# Designing a minibinder for a DUF2730 protein

The target is a DUF2730 domain-containing protein from Zoogloeaceae.

Target sequence: MDPKELQTWLSIINTVVIWAVAIYTWQANRNRVTNERISSLQGSLNARIESIGTDMDRRLDTHADRLSRVEKDLEHAPTHEDLKRLHARIDDLAGGIRGLEGEFKGANHTLQLIHGYLLQGKQ

Starting binder sequence: SEEEEEEERERKLRRLRKAAEFLKNFAAFVSSMLKENADSPIAKLLAIYGRLAIKYRAYVQRLIRILES

Modelled complex:
């Protein structure tokens, strides 16, 4: 298994676990379960969520900066050799998106399941 | 071959366009859930992913423009 594919799957699983714990904690609070342990877990979860969001934001900013440099290089009249290098850089950027895409798809899958469950409960 | 390279480019474009559409729909769904659950502990997580989805879609659309040129 490709190390990048393994890292992507671990990121997806981690995202799914974090969303599941967040929703469980939310459900417990809604049922007026005032457990000190649940409140502490909720605080720790919020900190973890902020860290993940910051990390994803930084990774996207890095990709956006690289893309901006490619865009600037394309504005000039590049030689044939320059275009070959730019195409390789574009391929790297396109390939680098898979991890972030997986995290969004994992979050979407989890949210769709929970949304469906909540609608069932209202019946 | 040049035909194989063009087919590969078209496959990349289709994948990127699908990703952009997915992110648009995801952001809309998350925004709807956020409105329904604004006082919930998960509201912050919804807001973070919604903001990131919009930002990532913009990045994907820029990459599409380069590959189309």
């Amino acid at each position: 298994m490709d190390p990048k594919e393994l890292q992507t799957w671990l990121s997806i699983i981690n995202t799914v676990v974090i969303w599941a714990v967040a929703i469980y904690t939310w459900q417990a609070n809604r049922n007026r379960v005032t457990n000190e342990r649940i409140s502490s877990l909720q605080g720790s979860l919020n900190a973890r969520i902020e860290s993940i969001g910051t990390d994803m934001d930084r990774r996207l900013d890095t990709h956006a900066d690289r893309l901006s440099r490619v865009e600037k290089d394309l504005e000039h009249a590049p030689t044939h050799e320059d275009l070959k290098r730019l195409h390789a850089r574009i391929d790297d950027l396109a390939g680098g998106i898979r991890g972030l895409e997986g995290e969004f798809k994992g979050a979407n899958h989890t949210l769709q399941l929970i949304h469906g469950y909540l609608l069932q409960g209202k019946q | 071959s040049e035909e194989e390279e063009e087919e590969e480019r078209e496959r990349k474009l289709r994948r990127l366009r699908k990703a952009a559409e997915f992110l648009k729909n995801f952001a809309a769904f998350v925004s709807s859930m956020l409105k329904e659950n604004a006082d919930s502990p998960i509201a912050k997580l919804l807001a973070i992913y919604g903001r990131l989805a919009i930002k990532y879609r913009a990045y994907v659309q820029r990459l599409i423009r380069i590959l189309e040129s």

All structures and effects on binding described here are computed, not measured.

1. Is the L52F variant predicted to bind more or less avidly than the starting design? Far less avidly. Leu52, on the binder's second helix, packs against the target's Met56, Asp57 and Phe104. With phenylalanine there, no reliable bound arrangement emerges. The rigid ring is probably too bulky for this space, and the starting design remains the current lead.

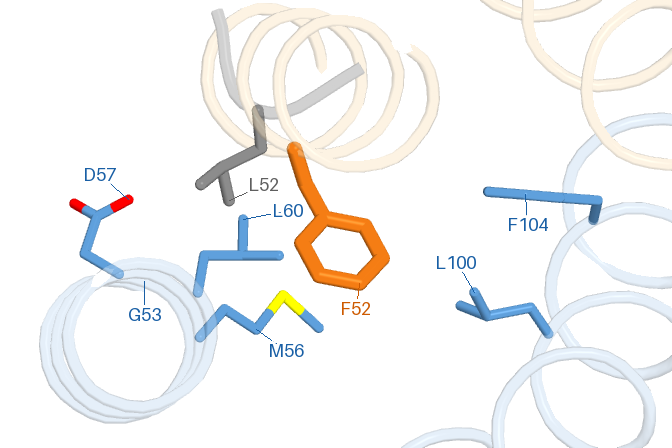
The L52F swap (old side chain gray, new orange) near target residues Met56, Asp57 and Phe104 (blue). In every panel, a dashed line is a polar contact in that particular model; only those that persist from model to model count as bonds in the text.

2. Is K44E predicted to bind worse than the current lead? No, they are comparable. Lys44, early in the binder's second helix, lies against the target's Glu50 and forms a salt bridge with it. Glutamate makes no lasting contact, so this charge pair seems dispensable. The swap is not kept.

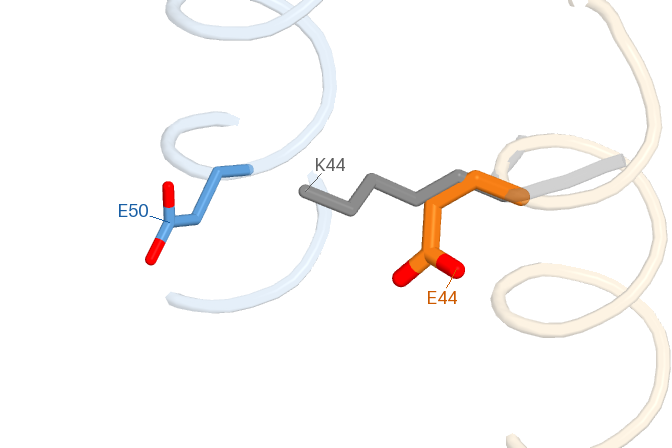
The K44E swap beside the target's Glu50.

3. What is the predicted effect of I66V? Favourable: binding improves, and this variant becomes the current lead. Near the end of the binder's second helix, Ile66 touches the target's Leu67, Glu71, Leu74 and Ile90, whereas the shorter valine touches only Ile90. Binder Ile42 also leaves target Ile23, and binder Lys44 stops packing on target Glu50. A smaller hydrophobic group may fit more easily, but the contacts alone do not explain the gain.

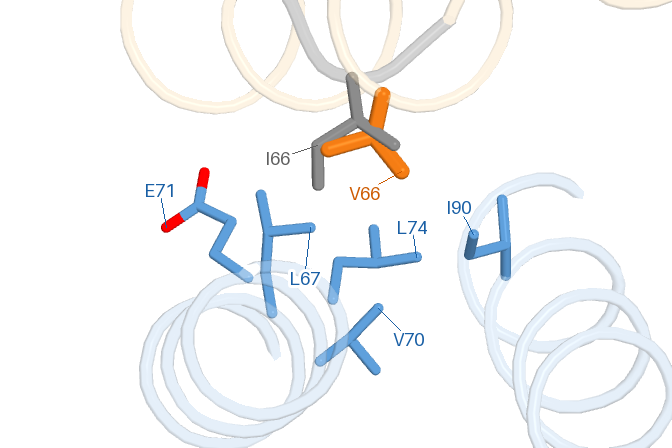
The I66V swap with the target's Leu67, Glu71, Leu74 and Ile90.

4. Does I42L damage predicted binding? It does not; binding is stable. In the current lead, Ile42, near the start of the binder's second helix, rests on the target's Ile114 and Leu118. Leucine holds neither contact steadily. New packing nearby, including binder Leu46 on target Leu111 and binder Tyr49 on target Met56, may compensate. Ile42 stays.

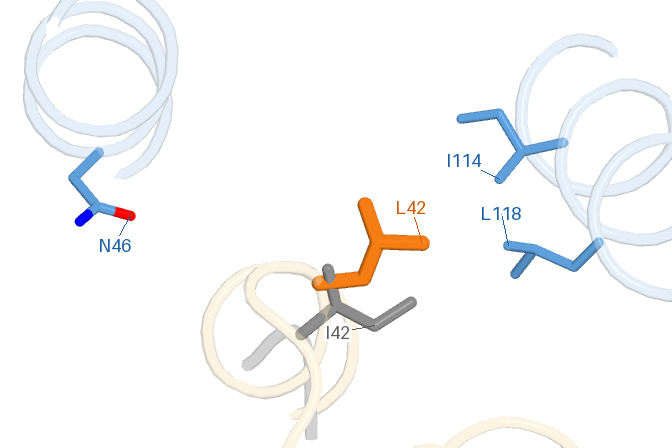
The I42L swap near the target's Ile114 and Leu118.

5. If we introduce L63F, should we expect the binder to improve? No, expect no meaningful change. Leu63, late in the binder's second helix, meets a hydrophobic patch formed by the target's Leu93, Ala94 and Ile97. Phenylalanine keeps these partners and reaches the target's Leu67 and Ile90 too. The patch appears to have room for a ring without rewarding it, and the swap is set aside.

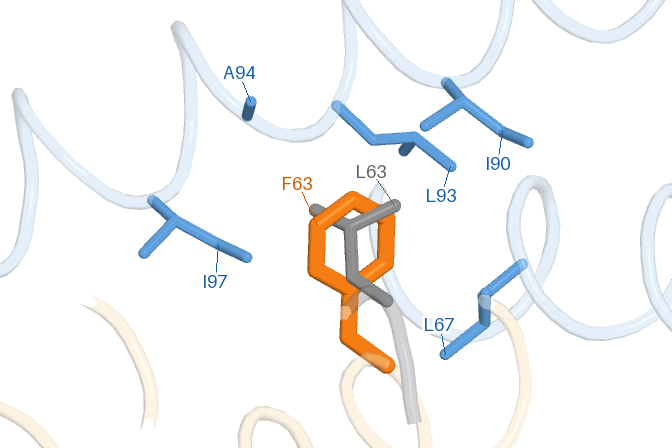
The L63F swap with the target's Leu67, Ile90, Leu93, Ala94 and Ile97.

6. Is the R62Y variant predicted to bind more or less avidly than the current lead? Much less avidly. On the binder's second helix, Arg62 lies along the target's Leu67, hydrogen-bonds to its Ser68 and forms a salt bridge with its Glu71. The tyrosine variant has no dependable pose and is dropped. A stiff, uncharged ring is probably a poor substitute for a flexible, positive side chain here.

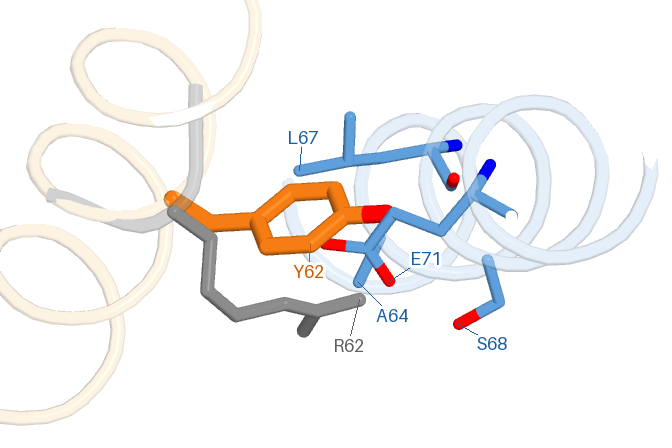
The R62Y variant laid onto the earlier design's pose, with the target's Leu67, Ser68 and Glu71.

7. Is R62K predicted to bind worse than the current lead? Yes, worse, so Arg62 stays. Lysine keeps the same kinds of contact with the target's Leu67, Ser68 and Glu71. Elsewhere some packing is gained, while binder Leu56's position, still a tyrosine, lets go of target Leu100 and binder Leu63 leaves target Leu93. The contacts give no clear cause, though arginine's broad guanidinium group may serve this polar site better than charge alone.

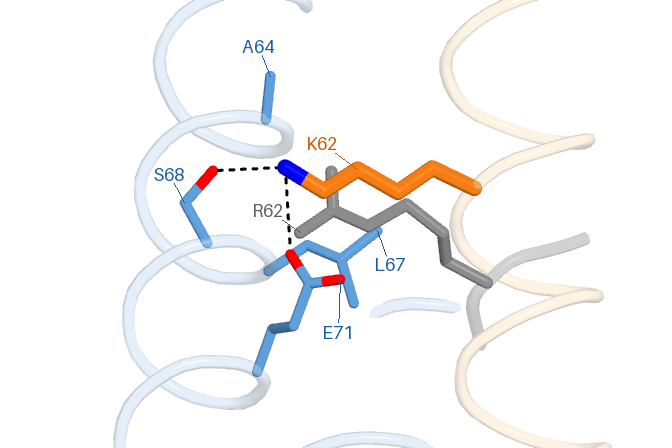
The R62K swap beside the target's Leu67, Ser68 and Glu71.

8. What is the predicted effect of Y56W? Neutral: binding is essentially unaltered. Midway along the binder's second helix, Tyr56 packs against the target's Leu60, Ile97, Leu100 and Phe104 and hydrogen-bonds to the backbone at Ile97 and Glu101. Tryptophan gives up Ile97 and those bonds, reaching the target's Arg59 and His63 instead. The exchange seems roughly even, and it is not adopted.

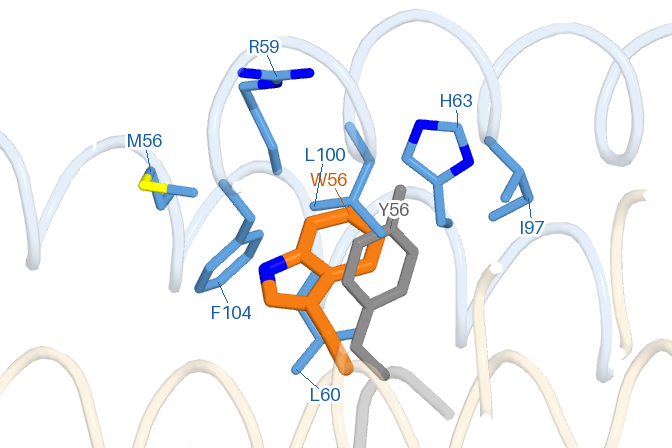
The Y56W swap with the target's Arg59, Leu60, His63, Ile97, Leu100 and Phe104.

9. Does A53F damage predicted binding? It does, severely. Ala53, on the binder's second helix, sits against the target's Phe104. Phenylalanine finds no stable partner, and binder Tyr49 loses target Ala107, although binder Arg15 gains a salt bridge with target Glu101. A small side chain probably lets the helices approach closely, so alanine is retained.

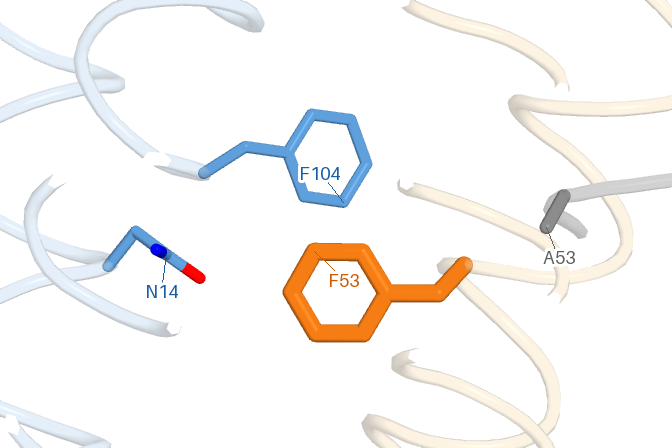
The A53F swap with the target's Asn14 and Phe104.

10. If we introduce Y56L, should we expect the binder to improve? Yes, improvement is expected, and this variant becomes the current lead. Leucine keeps tyrosine's packing on the target's Leu60, Leu100 and Phe104, but loses Ile97 and the backbone hydrogen bonds. Binder Met33 and Leu46 gain contact with target Leu111, and binder Tyr49 with target Trp19. Together with the tryptophan trial, this suggests that the bonds are unnecessary and a compact hydrophobic side chain fits better.

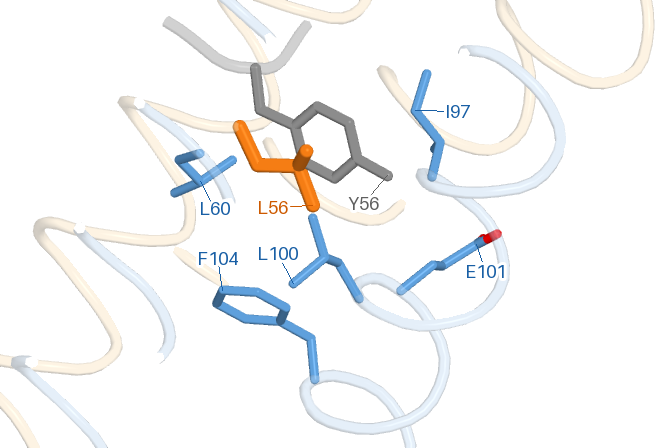
The Y56L swap with the target's Leu60, Ile97, Leu100 and Phe104.

11. Is the Y59L variant predicted to bind more or less avidly than the current lead? More avidly, and it takes over as the current lead. One helical turn beyond binder Leu56, leucine touches the same target residues as tyrosine: His63, Ala64, Leu67 and Ile97. Binder Leu52 now reaches target Leu60 and binder Leu56 reaches target Ile97, while some other packing is lost. Removing the ring may let the neighbouring leucines settle closer.

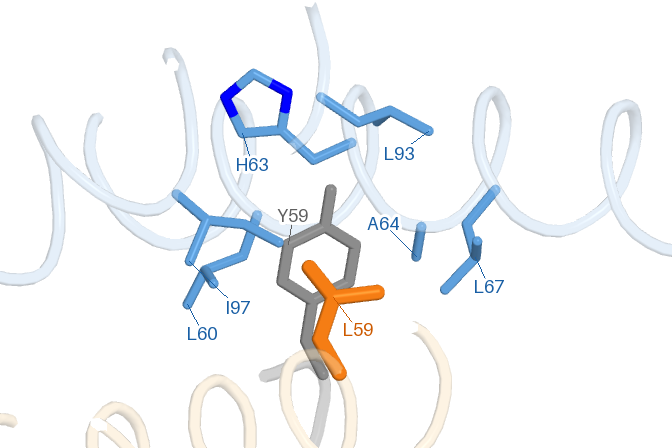
The Y59L swap with the target's His63, Ala64, Leu67 and Ile97.

12. Is A47R predicted to bind worse than the current lead? No, they are comparable. At this position on the binder's second helix, neither alanine nor arginine makes sustained contact with the target. The added charge apparently has no partner to engage, and the swap is not kept.

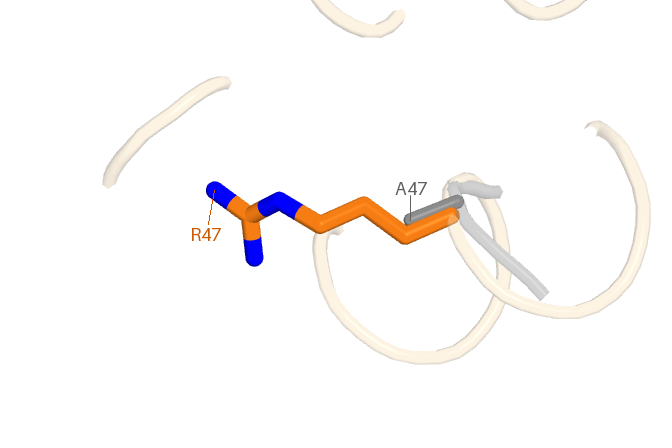
The A47R swap, with no target residue close enough to be drawn.

13. What is the predicted effect of K44E on the current lead, which now carries I66V, Y56L and Y59L? Neutral: binding is about the same. Binder Lys44 touches the target's Ile49 and Glu50, forming a salt bridge with the latter, while glutamate keeps only Ile49. As in the second trial, the bridge seems to contribute little. Lysine stays.

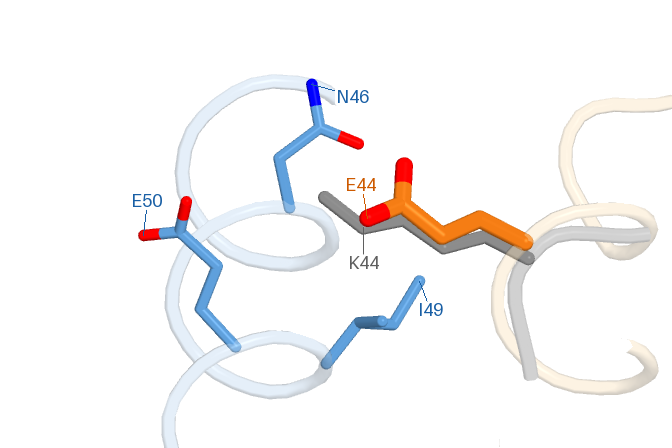
The K44E swap near the target's Ile49 and Glu50.

14. Does L52G damage predicted binding? It does not; binding holds steady. Binder Leu52 packs against the target's Met56, Asp57, Leu60 and Phe104, whereas glycine only grazes Met56, Leu60 and Phe104. Binder Ile48 gains contact with target Gly53 and Met56, perhaps offsetting this and other nearby losses. The position seems to tolerate a gap better than the ring tried earlier, but the swap is not adopted.

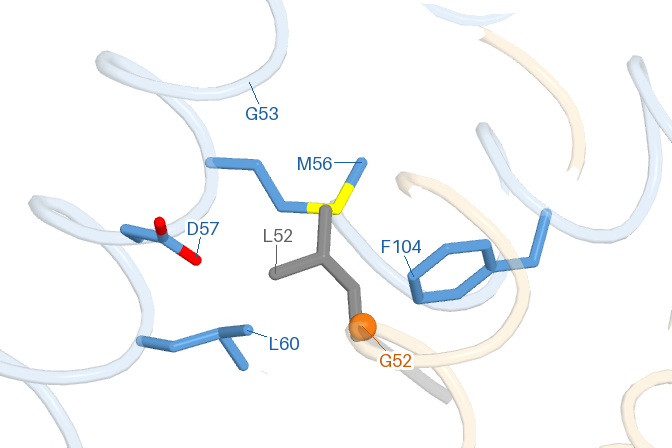
The L52G swap with the target's Met56, Asp57, Leu60 and Phe104.

15. If we introduce I48V, should we expect the binder to improve? No, expect little change. On the binder's second helix, isoleucine and valine both rest against the target's Ile49, so the extra carbon seems to matter little. Binder Lys44 stops packing on target Glu50 and binder Leu52 on target Leu60, at no evident cost. Ile48 stays.

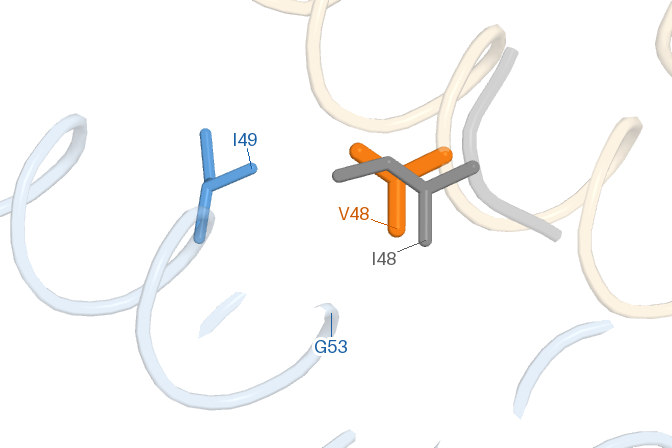
The I48V swap beside the target's Ile49 and Gly53.

16. Is the L23N variant predicted to bind more or less avidly than the current lead? Far less avidly, so it is discarded. Leu23, on the binder's first helix, packs against the target's Phe104. Asparagine hydrogen-bonds to target Glu101 instead, and binder Phe22, Phe26 and Phe29 lose contact with target Asn108, Ala107 and Leu111, respectively. A polar group in this hydrophobic face probably unsettles the packing along the helix.

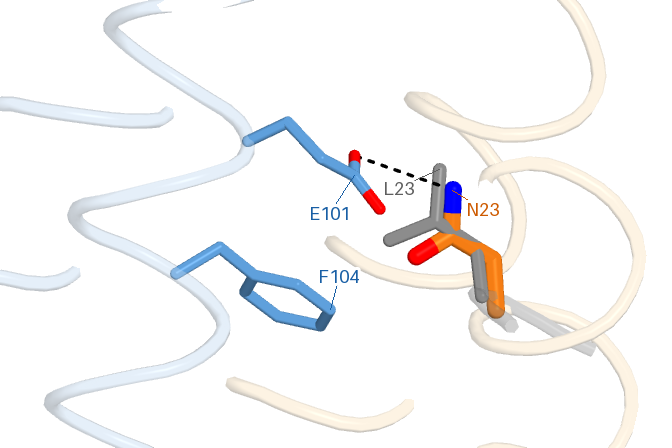
The L23N swap with the target's Glu101 and Phe104.

The best design overall combines I66V, Y56L and Y59L. It is predicted to bind far better than the starting design, with a confidently modelled interface.

Final binder sequence: SEEEEEEERERKLRRLRKAAEFLKNFAAFVSSMLKENADSPIAKLLAIYGRLAIKLRALVQRLIRVLES

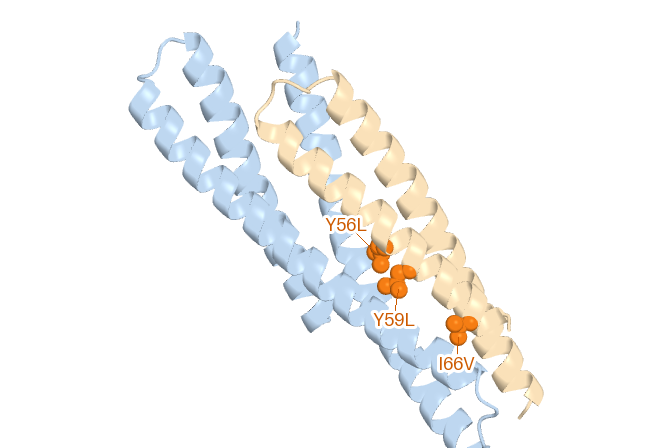
The final complex, with the target pale blue, the binder pale orange and the side chains that differ from the start as orange spheres.

For this target, the predictions favour a hydrophobic face spread over both binder helices. On the first, Leu23 should stay nonpolar against target Phe104. Binder Phe22, Phe26 and Phe29 cover the target from Glu101 to His115, though they were not varied. On the second helix, compact aliphatic side chains do best: leucine at 56 against target Leu60, Ile97, Leu100 and Phe104, leucine at 59 against target His63, Ala64, Leu67 and Ile97, and valine at 66 against target Ile90. Binder position 53 favours a small residue such as alanine, and position 62 favours arginine facing target Ser68 and Glu71.

The predictions argue against phenylalanine at binder positions 52 and 53, asparagine at 23, and tyrosine or lysine at 62. Binder positions 42, 44, 47, 48 and 63 tolerate the swaps tried. Throughout, a comfortable fit appears to matter more than extra bulk or extra contacts.